# Side-chain preferences of a minibinder against a Drosophila MD-2-related protein

The surface covered by the binder was made of two loops and parts of two helices of an MD-2-related lipid-recognition domain-containing protein from Drosophila. It presented aromatic rings and prolines alongside polar and charged side chains.

Target sequence: MKWAIVLIVAQVVHHIAGEQAYVVSNEQLEPFEGDSETLVIFDNLKTIGRERAINGSFSFLGDMNNDDFKVSVELYSSPNNDGDFKRMVFDVPQTSICECFKKFYVQFVQPSVSDGETTNFPLVGEDTCPIPQGEYYIKSVLFNTQDWPEQVPRGMVKAIITFFTGGKNVGGFIMVVKIEDRQN

Starting minibinder, 71 residues: SDEDEKEGLSAYNDYLMGSGRDRKASRELFKKFKEKAKDNPYYAILANDVRFWLNLYFGDDDLDDFFRRFQ

The two are predicted to dock like this:
């Protein structure tokens, strides 16, 4: 009973302050090219500073529309922080790109960015499709986990984000984060 | 108890690694956690997180009706 009350009070306190009981930090960000053609370029995104914030730019070389483009996300967990990654069942199968953004980007990423301040990537809503061809900046962004689940596995999580046109990989990136209990 | 809460967290972590995309398994785990939440509020947190994943992957009118039965 005492520990349940303490855990619930700690969860409520962090939730009220807009903070989870865990913190997420960026460990690795690696772009990759498509198999034959690359239409999404992430080479200029990197982590900067002691906080390891995401900074730089990325480019879409075509208009990102549902007819032509899909995205997948594969997730792996390394709970012991030892680089032994095991495939998670929760993933994003190849999904038309605007639906992927409306469902998953809005939930997990969009709270971390401010339109016109930290990014020029459009605020995703019902009428955000296609996403125009162009270059999009990211200015010193850290994940805001306010809309993430309250209980996420601790350790490292690797996400492989792959873009497709006509079923062919046209580039993407690998993101590794570390998830740890927040120090009070 | 601490042991009951550790058991719940372990079951939730196994769900994330194994059966998380199975709509039926997710709904059964949600029901189990909601029942345990009557005696241990930590399970209410776990149930809400299962609900989060169910809504993210399977959200529809039938699932909304399912959740209403457990309010």
């Amino acid at each position: 009973m005492k520990w349940a009350i303490v855990l619930i009070v700690a969860q409520v306190v962090h939730h009220i302050a807009g903070e989870q009981a865990y913190v997420v930090s960026n460990e690795q960000l690696e772009p990759f090219e498509g198999d034959s053609e690359t239409l999404v370029i992430f080479d200029n995104l990197k982590t900067i500073g002691r906080e390891r914030a995401i900074n730089g730019s990325f480019s879409f070389l075509g208009d990102m529309n549902n007819d032509d483009f899909k995205v997948s996300v594969e997730l792996y967990s390394s709970p012991n922080n030892d680089g032994d990654f095991k495939r998670m069942v929760f993933d994003v199968p190849q999904t038309s790109i605007c639906e992927c953004f409306k469902k998953f980007y809005v939930q997990f990423v969009q709270p971390s960015v401010s339109d016109g301040e930290t990014t020029n990537f459009p605020l995703v809503g019902e009428d955000t499709c296609p996403i125009p061809q162009g270059e999009y900046y990211i200015k010193s962004v850290l994940f805001n986990t306010q809309d993430w689940p309250e209980q996420v596995p601790r350790g490292m999580v690797k996400a492989i984000i792959t873009f497709f046109t006509g079923g062919k990989n046209v580039g993407g990136f690998i993101m590794v984060v570390k998830i740890e209990d927040r120090q009070n | 108890s601490d042991e009951d809460e550790k058991e719940g967290l372990s079951a939730y972590n196994d769900y994330l690694m194994g059966s998380g995309r199975d709509r039926k398994a997710s709904r059964e785990l949600f029901k189990k956690f909601k029942e345990k939440a009557k005696d241990n509020p930590y399970y209410a947190i776990l149930a809400n997180d299962v609900r989060f994943w169910l809504n993210l992957y399977f959200g529809d009118d039938d699932l909304d009706d399912f959740f209403r039965r457990f309010q």

The binder's first and third helices lay against the target loops around Phe90 and Gln151, the target helix bearing Phe108, and the target's N-terminal helix. All structures and binding effects described here were computed rather than measured, and may be mistaken. Each mutant was made from the best design so far, the incumbent, and compared with it.

## 1. Leu16Glu

Leu16, in the binder's first helix, rested against the target's Phe90 and Pro153. When Leu16Glu was examined, the prediction was reduced binding. No reliable pose emerged, plausibly because a carboxylate is costly to bury against nonpolar rings. The starting design remained the incumbent.

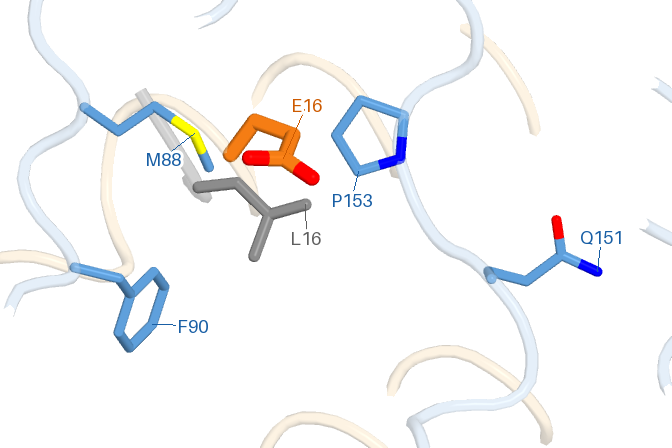
Leu16Glu laid onto the earlier pose, with the old side chain gray, the new one orange, and target residues Met88, Phe90, Gln151 and Pro153 blue. In every panel, a dashed line is a polar contact in that particular model; the text follows the consensus of the predictions, so the two can differ.

## 2. Leu56Val

Leu56, in the binder's third helix, touched the target's Phe104 and Phe108, while its backbone hydrogen-bonded to target Lys103. Leu56Val was predicted to make binding weaker and was dropped. The mutant could not be placed with confidence. Valine is shorter and less suited to helices, so it may have failed to reach the aromatic patch.

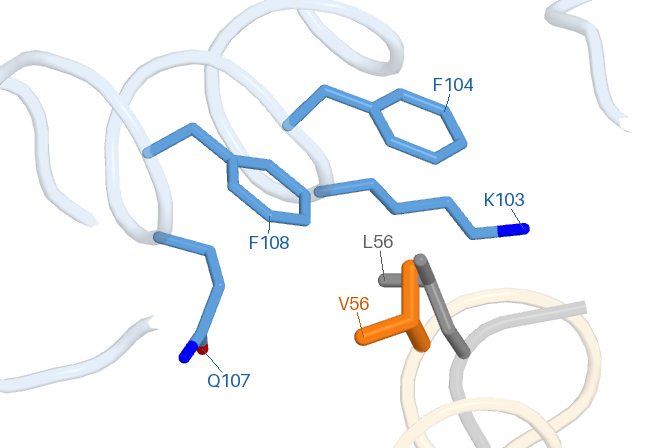
Leu56Val beside target residues Lys103, Phe104, Gln107 and Phe108.

## 3. Arg21Glu

From a binder loop, Arg21 touched the target's Val89 and formed a salt bridge with its Asp91. With Arg21Glu, the modelling suggested, the binder might well bind much as before. Glu21 kept the Val89 contact without the salt bridge, implying that this ion pair contributed little. The incumbent kept arginine.

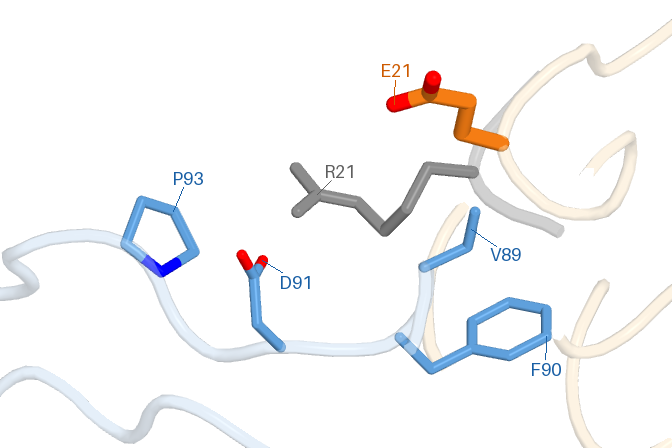
Arg21Glu near target residues Val89, Phe90 and Asp91.

## 4. Ile45Leu

Ile45, in the binder's third helix, lay against the target's Ile8, Gln11 and Glu150. The predicted verdict on Ile45Leu was essentially unchanged binding, and it was not adopted. Leucine retained only the Gln11 contact, which suggested some tolerance in how this position was packed.

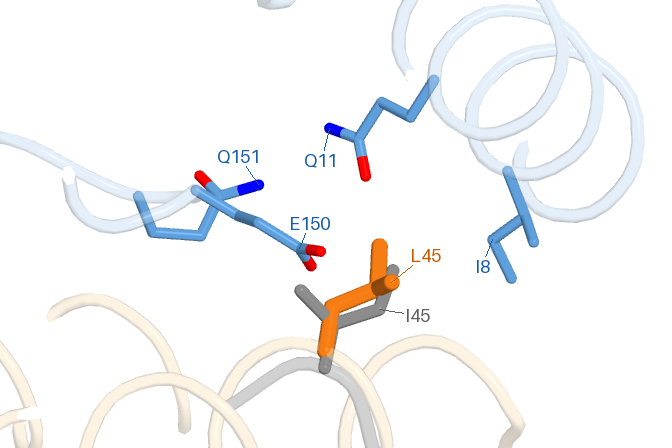
Ile45Leu with target residues Ile8, Gln11, Glu150 and Gln151.

## 5. Asn40Thr

Asn40, in the loop before the binder's third helix, had no persistent contact with the target. Asn40Thr made computed binding no appreciably different and was not kept. Threonine likewise stayed free of the target, and a new hydrogen bond from binder Tyr42 to target Gln151 brought no evident benefit.

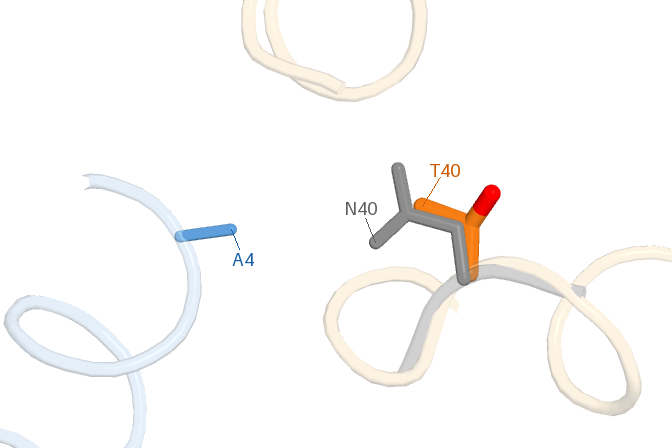
Asn40Thr with the target's Ala4.

## 6. Trp53Val

Trp53, in the binder's third helix, sat among the target's Phe90, Phe108 and Pro149. With Trp53Val, the binder was expected to bind less avidly, and tryptophan stayed. No dependable complex was obtained, probably because valine could not span the separate target segments that the broad indole ring had joined.

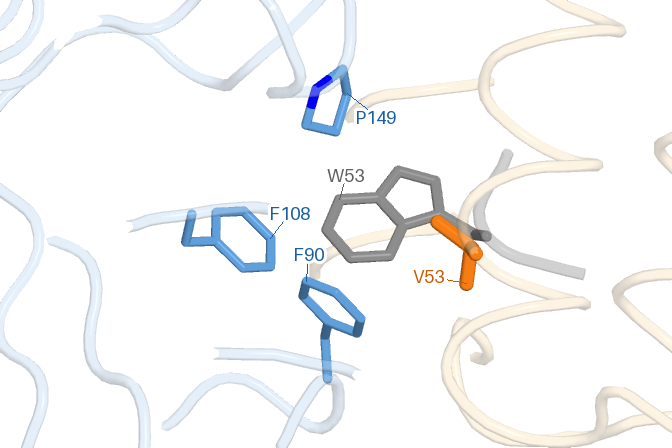
Trp53Val among target residues Phe90, Phe108 and Pro149.

## 7. Phe52Trp

The neighbouring binder residue, Phe52, touched the target's Gln107, Phe108 and Pro149. For Phe52Trp, the prediction was reduced binding, so the incumbent stood. The mutant's pose was uncertain. The larger ring may have been hard to accommodate with the surrounding binder side chains as they then were.

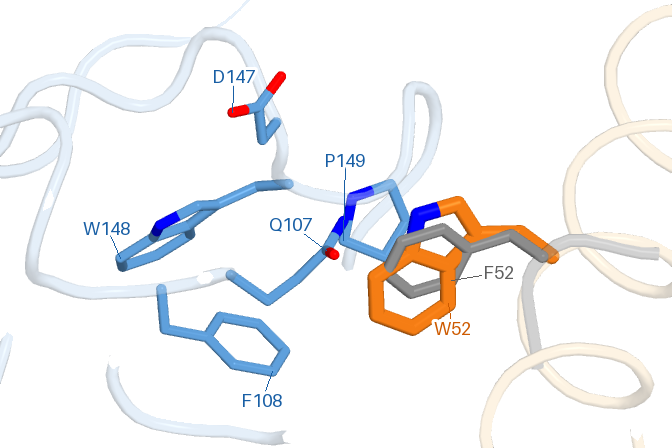
Phe52Trp beside target residues Gln107, Phe108, Asp147, Trp148 and Pro149.

## 8. Glu5Trp + Leu9Ser + Pro41Phe + Tyr42Asn

In the binder's first helix, Glu5 touched target Ala4 and Leu9 grazed target Gln151. In its third, Pro41 and Tyr42 brushed target Ile8, with Tyr42 also just reaching Gln151. Together, the mutations were predicted to make binding weaker, and all were discarded. No trustworthy pose remained. Added bulk near the target's N-terminal helix or lost packing within the binder could have been responsible, but no mutation could be singled out.

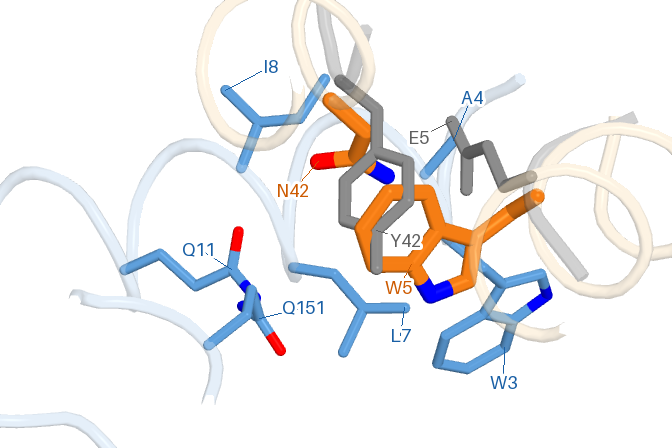
Glu5Trp + Tyr42Asn near target residues Trp3, Ala4, Ile8 and Gln151.

## 9. Asn48Lys

Asn48, in the binder's third helix, made no lasting contact with the target. With Asn48Lys, the prediction ran, the binder might well bind more avidly. Lys48 formed a salt bridge with the target's Glu150, its length and positive charge presumably engaging a carboxylate that asparagine had left unused. This mutant became the incumbent.

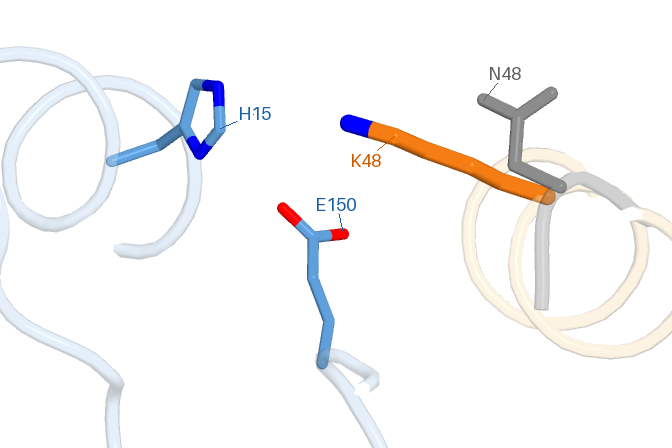
Asn48Lys with target residues His15 and Glu150.

## 10. Asp49Ala + Leu56Phe

Asp49, in the binder's third helix, lay against target Pro149, Glu150 and Gln151, hydrogen-bonding to the backbone of the latter two but sitting close to Glu150's negative charge. Binder Leu56 touched target Lys103, Phe104 and Phe108. The predicted effect of Asp49Ala + Leu56Phe was enhanced binding, and both were carried forward.

Ala49 touched only Gln151, while Phe56 kept leucine's contacts and added target Gln107. Elsewhere, binder Tyr12 and Tyr42 gained hydrogen bonds to Gln151, and binder Leu16 reached target Met88. The Lys48 salt bridge was lost, as were the contacts of binder Met17 and Tyr57 with target Lys86 and Phe104, respectively. Relief of charge repulsion, broader aromatic packing, or both may have outweighed the losses.

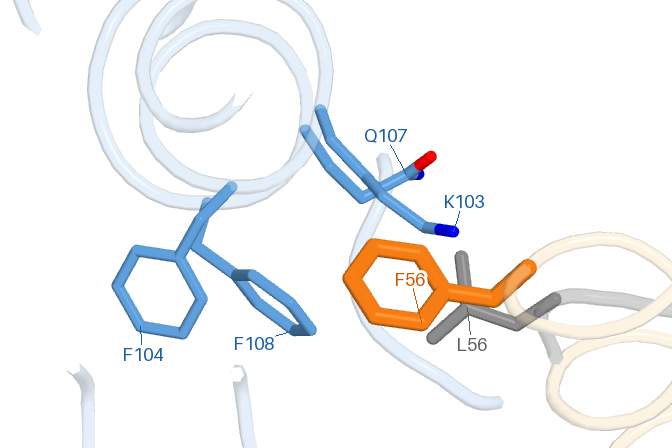
Leu56Phe beside target residues Lys103, Phe104, Gln107 and Phe108.

## 11. Arg21Lys + Arg27Lys + Tyr42Phe + Phe52Trp

Binder Arg21 engaged target Val89 and Asp91, whereas Arg27, in the binder's second helix, had no stable target partner. Binder Tyr42 touched target Ile8 and hydrogen-bonded to Gln151, and binder Phe52 met target Gln107, Phe108, Trp148 and Pro149. The combination made modelled binding stronger and became the incumbent.

Lys21 kept only the Asp91 salt bridge, Phe42 kept only the Ile8 contact, and Lys27 stayed clear. Trp52 preserved the earlier packing and added a hydrogen bond to the backbone of target Asp147, which phenylalanine's ring cannot donate. That bond may have helped, but Phe52Trp alone had fared worse in the starting design, so any benefit apparently depended on other mutations.

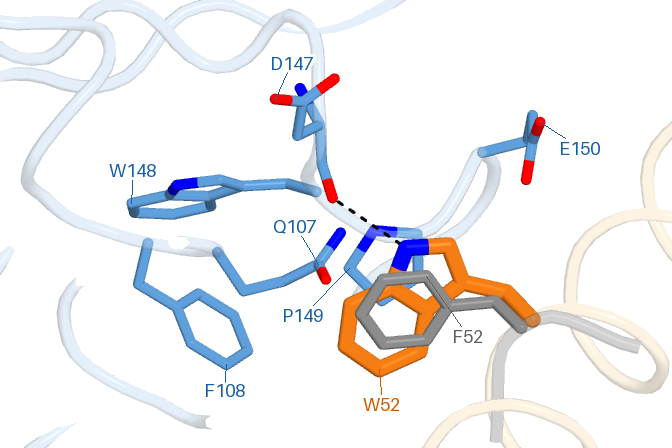
Phe52Trp with target residues Gln107, Phe108 and Asp147 to Glu150.

## 12. Ala49Tyr

The binder's Ala49 rested against the target's Gln151. With Ala49Tyr, the binder was predicted to bind far less avidly, and alanine was retained. The mutant had no well-defined pose, suggesting that a phenol ring did not fit where the helix closely approached the target loop.

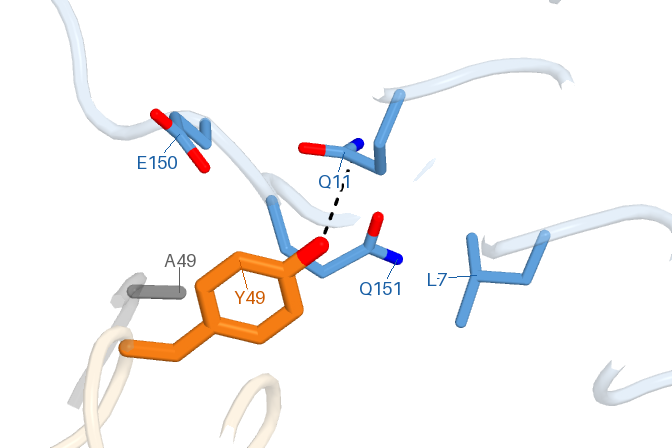
Ala49Tyr near target residues Leu7, Gln11, Glu150 and Gln151.

## 13. Glu5Asn + Tyr15Phe + Ala49Asp + Phe56Leu

In the incumbent, Glu5 touched target Ile8, Tyr15 target Phe90, Ala49 target Gln151, and Phe56 target Lys103 and Phe108. The prediction for this combination was greatly reduced binding, and it was rejected.

Asn5 lost its contact, Phe15 kept Phe90, and Leu56 lay against target Phe104, Gln107 and Phe108. Asp49 recovered its hydrogen bonds to the target backbone, along with its proximity to Glu150's like charge. Binder Tyr57 gained contacts, but binder Tyr12 lost its bond to Gln151 and Leu16 its contact with target Met88. Reversal of mutant 10 was a plausible cause, although the first-helix mutations could have contributed.

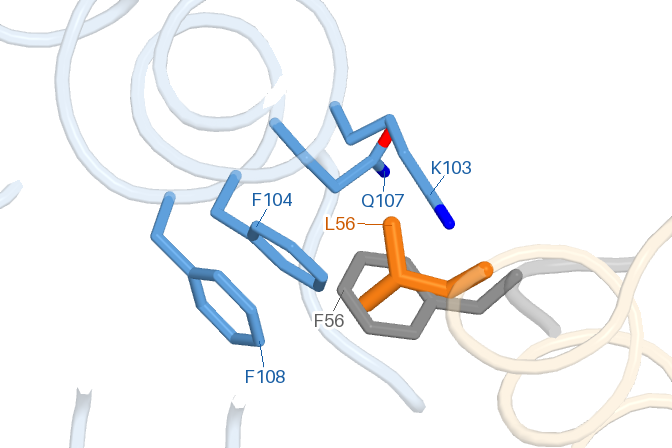
Phe56Leu beside target residues Lys103, Phe104, Gln107 and Phe108.

## 14. Tyr57Ala

Tyr57, in the binder's third helix, leaned on target Phe90 and hydrogen-bonded to the backbone of target Asp91. Tyr57Ala made predicted binding much weaker and was dropped. No credible pose was found, presumably because a methyl group could supply neither the ring surface nor the hydroxyl.

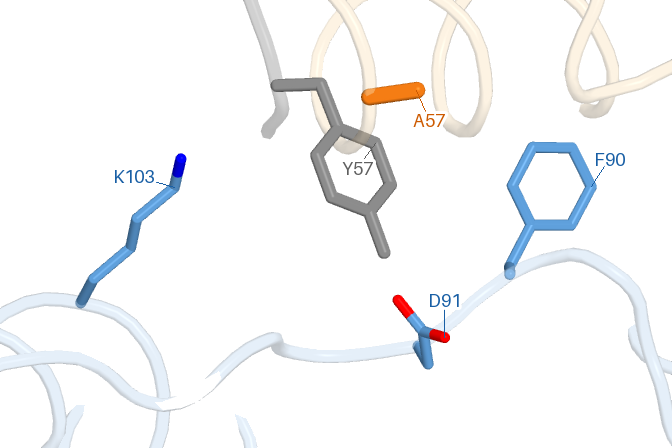
Tyr57Ala with target residues Phe90, Asp91 and Lys103.

## 15. Pro41Met

Pro41, at the start of the binder's third helix, touched the target's Ile8. With Pro41Met, the binder was expected to bind far less avidly, so proline stayed. Methionine still touched Ile8, and the contacts did not explain the decline. Proline may have helped to shape the start of the helix.

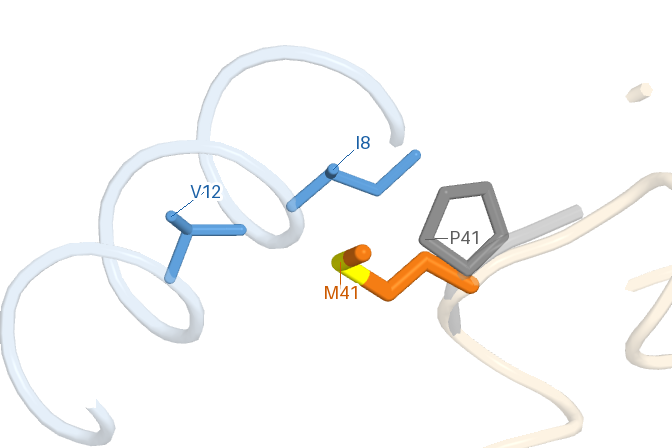
Pro41Met near target residues Ile8 and Val12.

## 16. Ala49Arg

The methyl group of binder Ala49 lay against target Gln151. For Ala49Arg, the computed verdict was sharply reduced binding, leaving the incumbent in place. The complex could not be modelled with confidence. Although arginine might have complemented target Glu150, its bulk, like tyrosine's, probably mattered more.

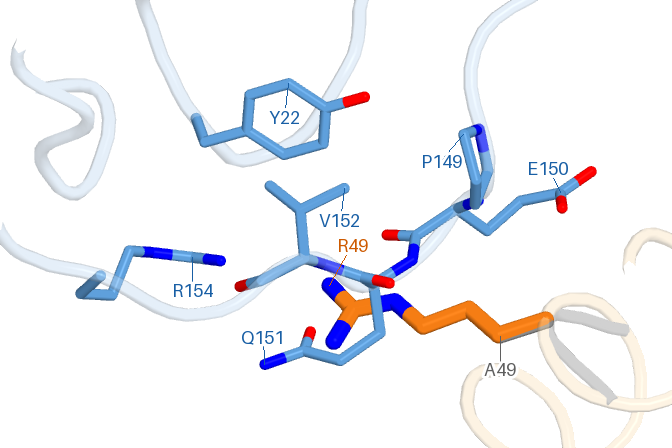
Ala49Arg laid onto the earlier pose, near target residues Pro149, Glu150, Gln151 and Arg154.

## 17. Ala11Leu

Ala11, in the binder's first helix, had no sustained contact with the target. Ala11Leu was predicted to make binding stronger and was adopted. Leucine also stayed off the target, while binder Ile45 gained a contact with target His15 and binder Phe56 lost one with target Phe108. These shifts offered no clear explanation, though an indirect effect on the binder's own packing was possible.

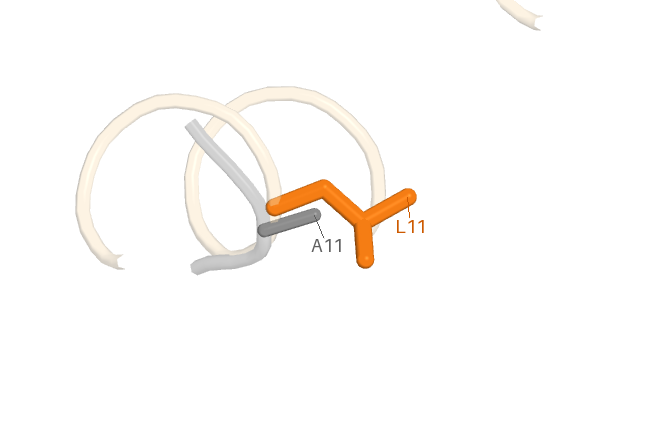
Ala11Leu, with no target residue close enough to be drawn.

## The final design and what the target favored

Mutant 17 was the best design overall, with a confidently modelled interface and far better predicted binding than the start. It carried Ala11Leu + Arg21Lys + Arg27Lys + Tyr42Phe + Asn48Lys + Asp49Ala + Phe52Trp + Leu56Phe.

Final sequence: SDEDEKEGLSLYNDYLMGSGKDRKASKELFKKFKEKAKDNPFYAILAKAVRWWLNFYFGDDDLDDFFRRFQ

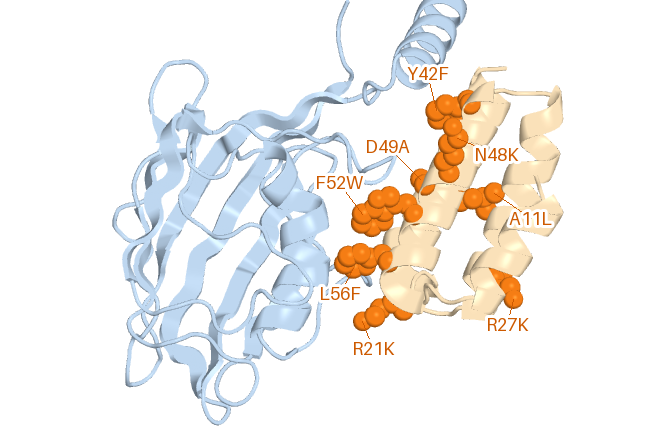
The final complex, with the target pale blue, the binder pale orange, and side chains that differ from the start as orange spheres.

The predictions favored a hydrophobic, largely aromatic binder face over the target's Phe90, Phe108 and Pro149, carried by Leu16, Trp53 and Tyr57, the last also bonding to the target backbone. Binder Trp52 and Phe56 extended this face, although each succeeded only in combination with other mutations. Beside the target's Glu150 and Gln151, the preferred binder had a small, uncharged alanine at position 49 and a long, cationic lysine at 48, which finally lay against Glu150 and hydrogen-bonded to target His15. Proline at binder position 41 and leucine at 11 were also favored, perhaps for structural reasons, while positions 21, 40 and 45 tolerated the substitutions tried.

The predictions argued against a negative charge at binder position 16, small side chains at 53, 56 or 57, replacement of Pro41, and bulk, or probably an acid, at position 49.